# Antibody recognition of a CopG domain-containing protein: the heavy-chain and light-chain interface

## Sequences and site

The target is a ribbon-helix-helix CopG domain-containing protein from Archaea; the sequence may be one domain of it. The binder is an antibody Fv, with residues numbered sequentially along each chain.

Target sequence: MSASDDPRRVHFQSPESLVDQLDAIADLLGTDRTDLLVEAIREYIEETAHSDQFQELVAQRYYDDELDFETVKRLVDPETAQRFRLLKADLDGEPHDLAAPEETDIYNGDRRSVSPEASDESADQR

Starting design: VH: EVQLVQSGAEVKKPGESLKISCKASGYDFDSQAIGWVRQMPGKGLEWMGIIFIWAPLTRYSPSFQGQVTISADKSISTAYLQWSSLKASDTAMYYCARISLVYMPMIYWGQGTLVTVSS VL: DIQMTQSPSSLSASVGDRVTITCQASQDILRFLNWYQQKPGKAPKLLIYDASKLQTGVPSRFSGSGSGTDFTLTISSLQPEDIATYYCQQDLLLRASTFGQGTKVEIK

A model of the two together, with the target as the first chain:
């Protein structure tokens, strides 16, 4: 299944006054409702992903094995996700090469109990 | 406001036990971590270890593993550092700090507890 | 353990001078390097985290740079209140976190 940015149709109900305000803004700016909504969604997600309280909640859930790494990557930026993964490896107490993993070394989220063999993956040639 | 208030200075003899405290307020203590840092007189900072309160889980610097015990009591939002048998070389200032789960820096620090161990 | 070596051990500079402090790790620590300021008789204060990110409330004359093994703290224009000892810390691994030896900064 492709994880592309292809558009997907979204339907929802909104208070009429919000829609009216949004349409008035779109008219003034020379754009349309859809463009404004997409930008609003983007801004909300970015602000949420960077809030300290949200990031702390994600980290706590991840360290407690309530979230897998793939989910963490969807909730926070890649730099933050990488830091959480490194910290979780540290918390799990596994020795590993202190030379840092490569920036592109992204696991799919490891919630299974194959951690001993997975430790080999974390401690590979680097 | 986030505050970490440590117990007062201690003067002890070698062989005595000691438990010093770090009382936290102004945030959700149970969801965070507390680190401990030693500073010997005239020397630099040394990382001792960390407790993740909610787990709970402790991790010690190799130099301090087996030398001290880090613990916490969630009901009173307090972390502890303790020795079963003090040595003269334990003479130092001890700081606690709240640690960010995201970046792991020590943002909020206690005022320090001076421990003096001498015959 | 990852060794952190600061240079210089101490320095004296005039108000307004640009001050540079370096920190070298014995192994690659990516960007996981923090800088702390400790004034006499006080607890340390976080200045910079993740090598270059300025902590809230820290004056903009402080900046950090570097990655891998070589890191720099810069004070663009030294002020009298910057008299302190500065420490770097790697936190790549919490159980093996380490501080540099410290750099004492004084006014001439």

Every structure and every change in binding reported here is computed by a model from predicted interfaces; nothing has been measured.

The site is mostly helical and mixes greasy and charged surface. In the starting design, heavy-chain Phe52, Trp54 and Leu57 (CDR-H2) and Leu101, Val102 and Met104 (CDR-H3) cover target Tyr63, Leu87, Leu91 and their neighbors. The light chain supplies charge: Arg31 (CDR-L1) faces target Glu79, Asp50 (CDR-L2) pairs with target Arg83, and Arg95 (CDR-L3) pairs with target Asp90. Each variant below is built from the running best and compared with it.

## CDR-H2 and CDR-L3 over Tyr63 and Asp90

The first variant is heavy-chain W54F/light-chain R95S. Trp54 lies against target Tyr63 and hydrogen-bonds to Asp64. Arg95 forms a salt bridge with Asp90, along with hydrogen bonds from both its backbone and its side chain. Predicted binding to the target after the two edits is improved, tentatively, and both are carried forward. Phe54 now covers Tyr63 and Leu91, while Ser95 keeps its backbone bond to Asp90 and adds another hydrogen bond there. A nonpolar ring plausibly suits Leu91, but the lost salt bridge leaves the gain only partly explained.

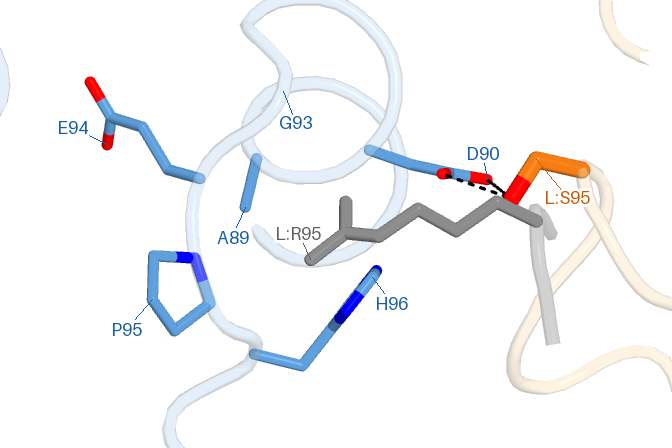
Close-up of light-chain R95S near target Asp90, Gly93 and Glu94, with the old side chain in gray, the new one in orange and the target's residues in blue. Dashes in these pictures mark polar contacts in a single prediction; the text counts only contacts that most of the models share.

## CDR-L1, CDR-L3 and the tip of CDR-H3

Next comes light-chain F32M/L92F. Phe32 rests on target Gln82, Arg83 and Leu86; Leu92 touches Leu86 and Leu98. If F32M/L92F is made, binding to the target is likely to be poorer, so the running best stands. Met32 keeps all three of its neighbors, and Phe92 keeps only Leu86. The contacts at position 32 therefore do not account for the result; the losses appear elsewhere, where heavy-chain Phe54 leaves Tyr63 and light-chain Arg31 loses its hold on Glu79.

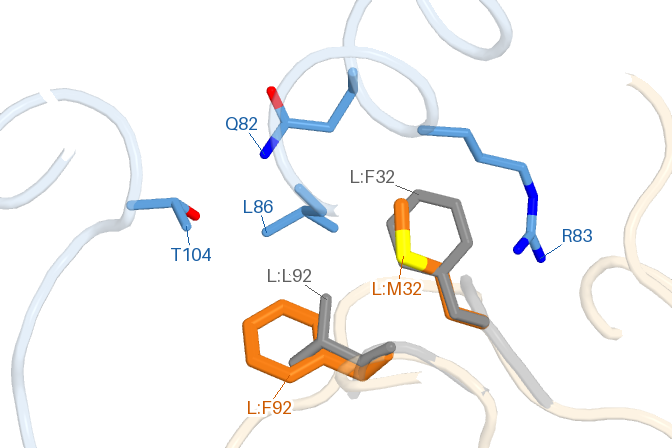
Close-up of light-chain F32M/L92F near target Gln82, Arg83 and Leu86, with the old binder laid onto the new pose.

The variant heavy-chain Y103E/light-chain R31Y edits two polar contacts. Tyr103 hydrogen-bonds to target Asp52, and Arg31 hydrogen-bonds to Gln82 and to the backbone of Glu79. This variant, modelled in complex with the target, is seemingly a weaker binder, and neither edit is kept. Glu103 sits close to Asp52, and Tyr31 makes only marginal contact with Glu79 and Gln82. Two negative charges placed together at Asp52 would be expected to repel.

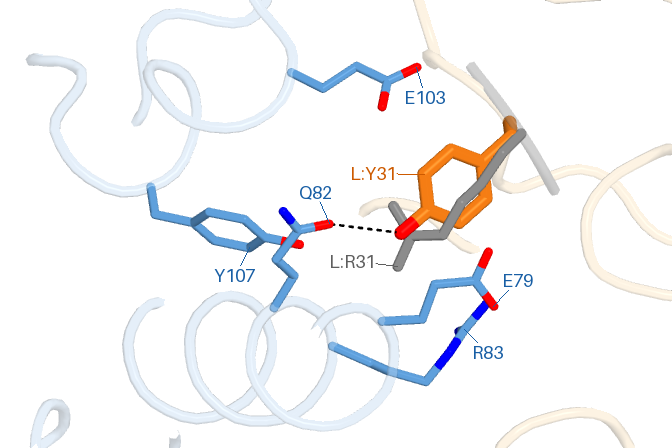
Close-up of light-chain R31Y near target Glu79, Gln82 and Arg83.

Light-chain L30S/R31V changes neighboring CDR-L1 residues. Leu30 lies against target Leu98, and Arg31 holds Glu79 and Gln82 as before. The variant's engagement with the target likely fades, and the running best is unchanged. Ser30 has no lasting contact, and Val31 does little more than graze Glu79. Valine has neither charge nor a polar group with which to answer Glu79, a likely contributor to the loss.

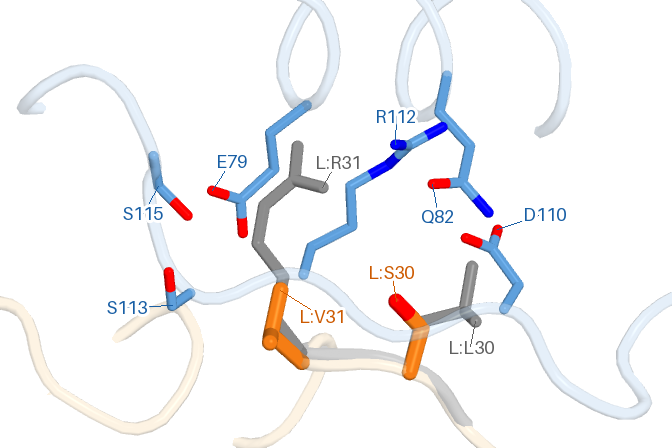
Close-up of light-chain L30S/R31V near target Glu79 and Gln82, with the old binder laid onto the new pose.

Heavy-chain Y103N/light-chain L92Q returns to two positions already seen. Tyr103 still bonds to target Asp52, and Leu92 touches Leu86 and Leu98. Predicted binding to the target after these edits is reduced, tentatively, and they are dropped. The binder settles into a different pose, in which Asn103 hardly reaches Asp52 and Gln92 retains only Leu86. Asparagine is smaller than tyrosine and has no aromatic ring, which may leave the CDR-H3 tip poorly anchored.

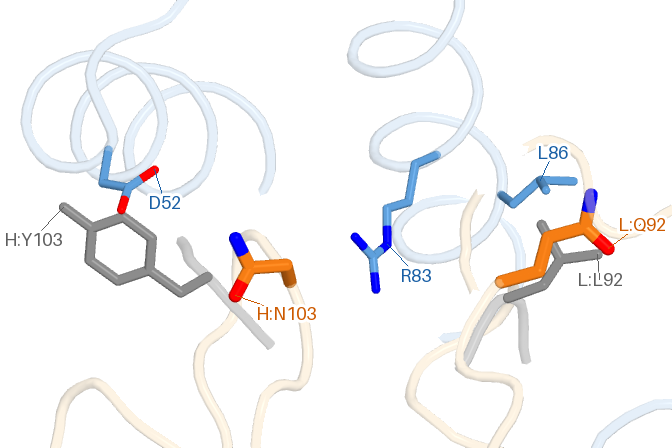
Close-up of heavy-chain Y103N and light-chain L92Q near target Asp52, Arg83 and Leu86, with the old binder laid onto the new pose.

## Both chains around Glu56 and Asp90

Four edits come together in heavy-chain F52L/S100N and light-chain L93R/S95R. Phe52 covers target Leu87 and Leu91, Ser100 touches nothing steadily, Leu93 rests on His96, and Ser95 bonds to Asp90. If these edits are made, binding to the target is likely to be better, and all four are carried forward. Leu52 covers Tyr63 and Leu91, Asn100 hydrogen-bonds to Glu56, Arg93 only skims Asp90, and Arg95 keeps the backbone bond to Asp90 while resting on Glu94. Unedited heavy-chain Arg98 also gains a salt bridge with Glu56. Better-matched charge and polarity around Glu56 may help, but no single edit can be credited.

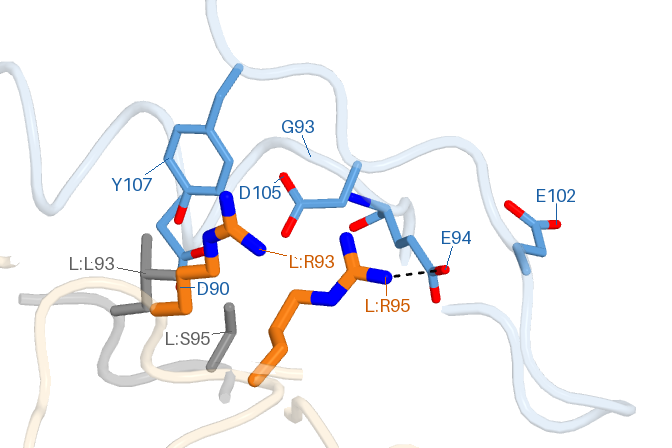
Close-up of light-chain L93R/S95R near target Asp90, Gly93 and Glu94, with the old binder laid onto the new pose.

The next variant is heavy-chain N100A with light-chain Q27D/D28Y/R95Y. Asn100 bonds to target Glu56 and Arg95 engages Asp90 and Glu94, whereas Gln27 and Asp28 have no steady partner. Modelled in complex with the target, this variant is seemingly a weaker binder, and it is set aside. The pose differs: Ala100 and Asp27 touch nothing steadily, Tyr28 brushes Asn108 and Asp110, and Tyr95 lies against Asp90 without the backbone bond. Alanine's side chain cannot hydrogen-bond to Glu56, one probable part of the loss.

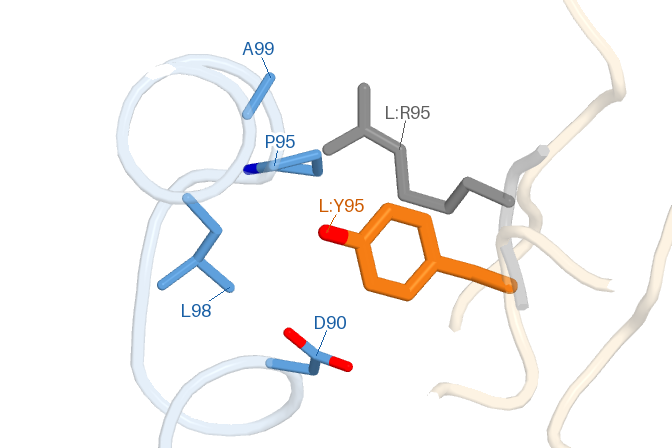
Close-up of light-chain R95Y near target Asp90, Pro95 and Leu98, with the old binder laid onto the new pose.

## The helical face: Tyr63, Arg83 and Leu87

Heavy-chain F54L/Y103R with light-chain D28N/F32Y spans both chains. Phe54 covers target Gln60, Tyr63 and Asp64; Tyr103 rests on Arg83; Phe32 covers Arg83, Leu86 and Leu87; Asp28 is idle. The variant's engagement with the target likely fades, so the running best stays. Leu54 keeps only Gln60, Arg103 scarcely meets Arg83, Tyr32 gives up Leu87, and Asn28 remains idle. Leucine is smaller than phenylalanine and not aromatic, which may explain the uncovered Tyr63.

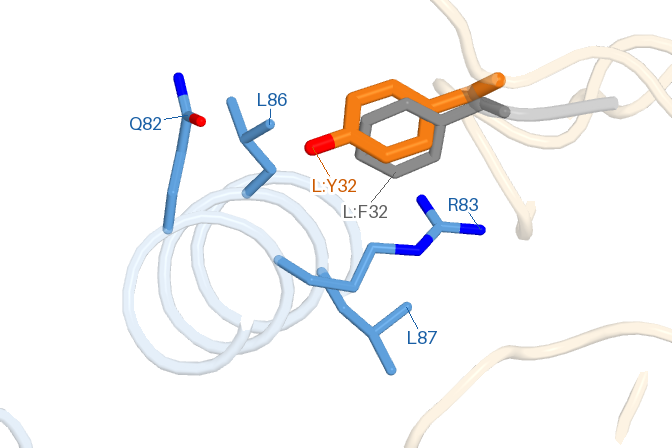
Close-up of light-chain F32Y near target Arg83, Leu86 and Leu87.

Heavy-chain L101F/Y103D concentrates on CDR-H3. Leu101 rests on target Gln60 and makes a backbone hydrogen bond to Tyr63, while Tyr103 rests on Arg83. Predicted binding to the target after L101F/Y103D is sharply reduced, a large drop, and both edits are discarded. In a different pose, Phe101 moves to Leu87 and Asp103 lands near Asp52. Repulsion between those two acids is a likely contributor, though the edits are not separated.

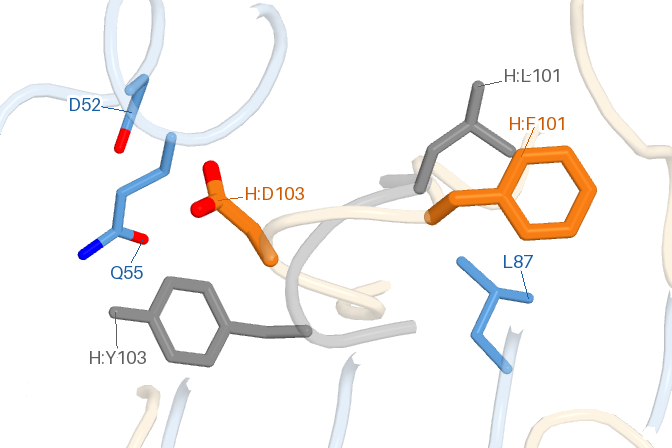
Close-up of heavy-chain L101F/Y103D near target Asp52, Gln55 and Leu87, with the old binder laid onto the new pose.

Heavy-chain P56D/T58I/M106L joins light-chain F32M. The three heavy-chain residues have no steady target contact, and Phe32 covers target Arg83, Leu86 and Leu87. If these edits are made, binding to the target is likely to be comparable, and the running best is retained. The heavy-chain replacements also touch nothing steadily, and Met32 keeps only Leu87. Methionine is nonpolar like phenylalanine, which may be why the change is tolerated here.

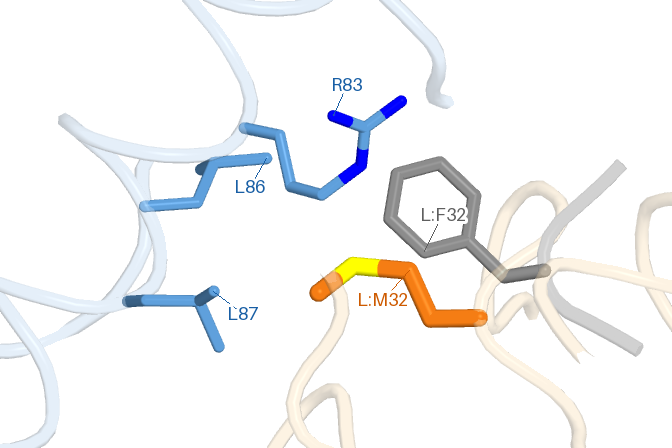
Close-up of light-chain F32M near target Arg83, Leu86 and Leu87.

Heavy-chain L101F appears again, now with light-chain D28T. Leu101 has its contact with target Gln60 and its backbone bond to Tyr63; Asp28 has no steady partner. This variant, modelled in complex with the target, is seemingly a weaker binder, and the running best holds. Phe101 covers Tyr63 and Leu91, and Thr28 just meets Ala100 and Pro101. Meanwhile, heavy-chain Phe54 loses Gln60, Tyr63 and Asp64. The bulkier residue at 101 may be crowding Phe54 out.

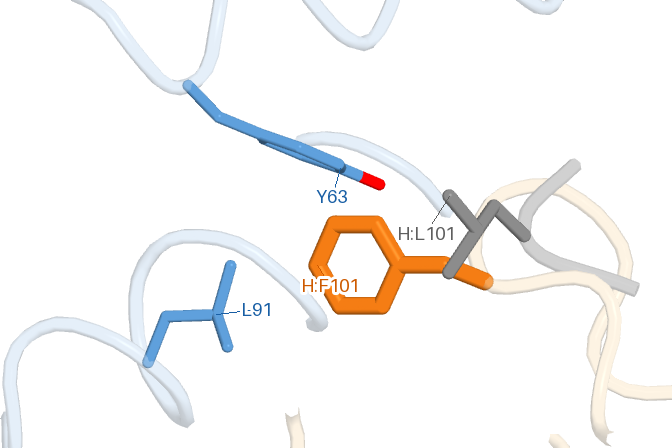
Close-up of heavy-chain L101F near target Tyr63 and Leu91, with the old binder laid onto the new pose.

Heavy-chain Y103F/light-chain L92S follows. Tyr103 rests on target Arg83, and Leu92 is only marginally in contact with Asp90. The variant's engagement with the target likely fades, and neither edit is adopted. Phe103 still rests on Arg83, while Ser92 shifts to a fleeting touch on Leu98 in a different pose. These contacts do not explain the loss.

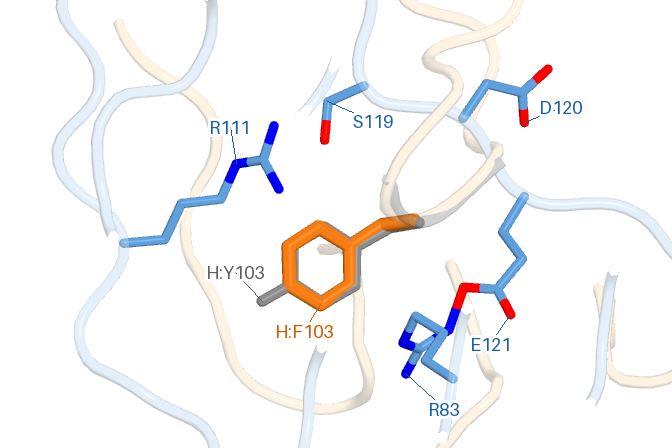
Close-up of heavy-chain Y103F near target Arg83, Arg111 and Asp120, with the old binder laid onto the new pose.

## CDR-H1 and CDR-H2 along the helix end

In heavy-chain S31Y/R59I, Ser31 lightly meets target Gln60, and Arg59 uses its side chain to hydrogen-bond to the backbone of Leu91 while resting on Pro95. Predicted binding to the target after S31Y/R59I is reduced, tentatively, and the edits are not kept. Tyr31 covers Gln60 more fully, but Ile59 only skims Leu91. Isoleucine cannot replace the lost hydrogen bond and offers little contact in exchange.

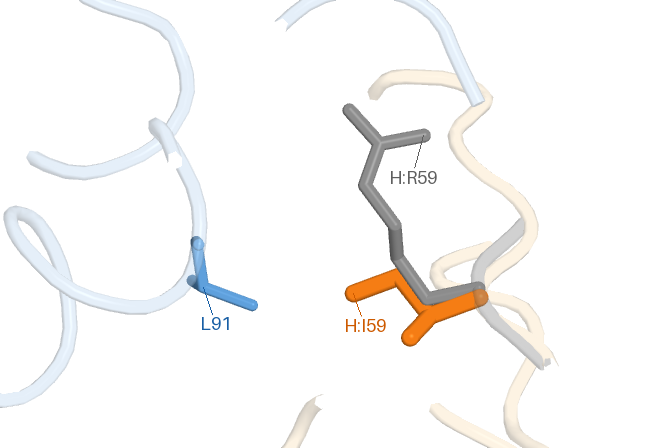
Close-up of heavy-chain R59I near target Leu91, with the old binder laid onto the new pose.

Another four-edit variant is heavy-chain F54T/P56W/L57E with light-chain R95N. Phe54 covers target Gln60, Tyr63 and Asp64; Leu57 grazes Leu91; Arg95 engages Asp90 and Glu94; Pro56 is idle. If these edits are made, binding to the target is likely to be poorer, and the running best remains. Thr54 and Trp56 have no steady contact, Glu57 still grazes Leu91, and Asn95 loses the backbone bond to Asp90. Threonine is small and lacks the ring that covered Tyr63, a probable part of the loss.

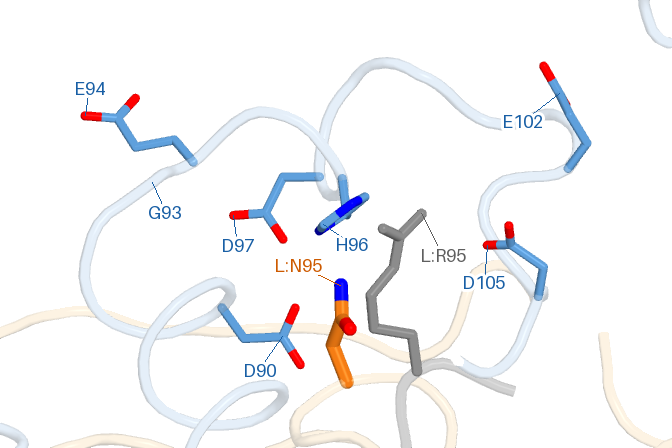
Close-up of light-chain R95N near target Asp90, Gly93 and Glu94.

Heavy-chain S31T/R59W revisits two positions. Ser31 lightly meets target Gln60, and Arg59 bonds to the backbone of Leu91 and rests on Pro95. This variant, modelled in complex with the target, is seemingly no different as a binder, and the running best is retained. Thr31 has no steady contact, while Trp59 covers Leu87, Asp90 and Leu91 in a different pose. The broad nonpolar surface of tryptophan may offset the lost hydrogen bond.

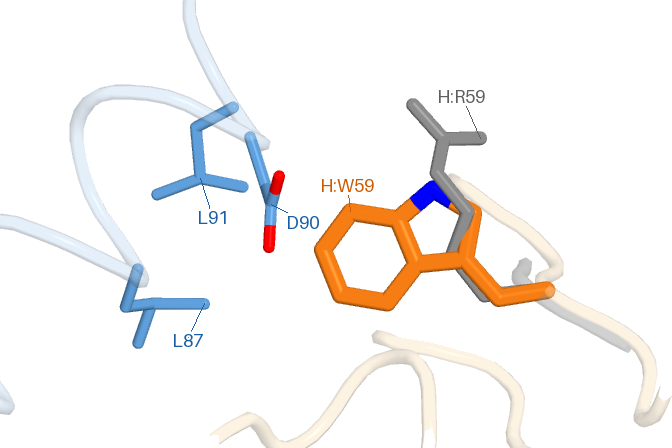
Close-up of heavy-chain R59W near target Leu87, Asp90 and Leu91, with the old binder laid onto the new pose.

Heavy-chain A55K/P105S pairs a residue at the edge of the site with one outside it. Ala55 barely meets target Asp64, and Pro105 has no steady contact. The variant's engagement with the target likely intensifies, and both edits are carried forward. Lys55 forms a salt bridge with Asp65 and hydrogen-bonds to the backbone of Tyr63; Ser105 still touches nothing steadily. Leu101 gains contacts with Glu56 and Tyr63, although Asn100 loses its bond to Glu56. A positive lysine beside a negative aspartate is the likeliest source of the gain.

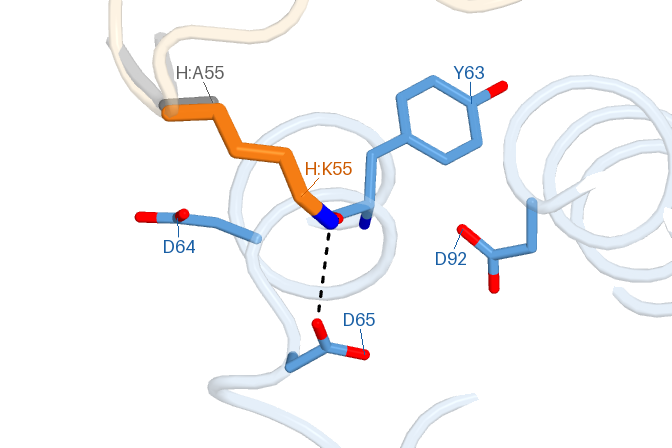
Close-up of heavy-chain A55K near target Tyr63, Asp64 and Asp65, with the old binder laid onto the new pose.

## The complete interface

The last running best is the overall best, and its predicted binding is far better than the starting design's. It carries heavy-chain F52L/W54F/A55K/S100N/P105S and light-chain L93R; light-chain position 95 is arginine again. Confidence in the modelled interface is moderate.

Final design: VH: EVQLVQSGAEVKKPGESLKISCKASGYDFDSQAIGWVRQMPGKGLEWMGIILIFKPLTRYSPSFQGQVTISADKSISTAYLQWSSLKASDTAMYYCARINLVYMSMIYWGQGTLVTVSS VL: DIQMTQSPSSLSASVGDRVTITCQASQDILRFLNWYQQKPGKAPKLLIYDASKLQTGVPSRFSGSGSGTDFTLTISSLQPEDIATYYCQQDLRLRASTFGQGTKVEIK

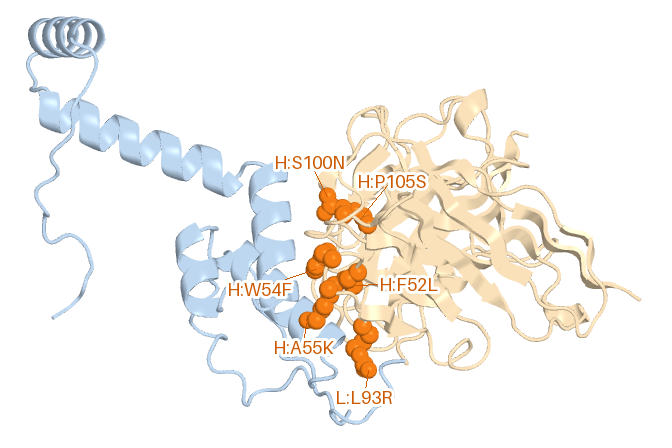
The whole final complex, with the target in pale blue, the binder in pale orange and the side chains that differ from the start as orange spheres.

## What this target wants from a binder

The predictions favor a nonpolar heavy-chain core edged with well-placed charge. At heavy-chain 54, phenylalanine over target Tyr63 is preferred; leucine and threonine both appear in weaker variants. Leucine at 101 is worth keeping, since phenylalanine accompanies a loss both times. Val102 and Met104 complete the core but were never varied.

Acidic target residues call for positive partners: heavy-chain Lys55 for Asp65 and Arg98 for Glu56. The reverse also holds, with light-chain Asp50 pairing with target Arg83. Acids at heavy-chain 103, close to target Asp52, are best avoided. Tyrosine is the safest choice there, as all five replacements sit in weaker variants, always alongside another edit.

On the light chain, the backbone bond from position 95 to target Asp90 deserves protection. Arginine and serine keep it in improved variants; tyrosine and asparagine lose it in weaker ones. A nonpolar residue suits position 32, where phenylalanine is retained and methionine gives mixed results. Arg31 is also retained, but its contact with Glu79 is absent from the final interface, so its value is uncertain.

Heavy-chain 59 needs either a hydrogen bond to the Leu91 backbone, as arginine provides, or broad contact, as tryptophan provides; isoleucine supplies neither. Because most edits were tried together, these preferences are best treated as hypotheses for single-edit tests.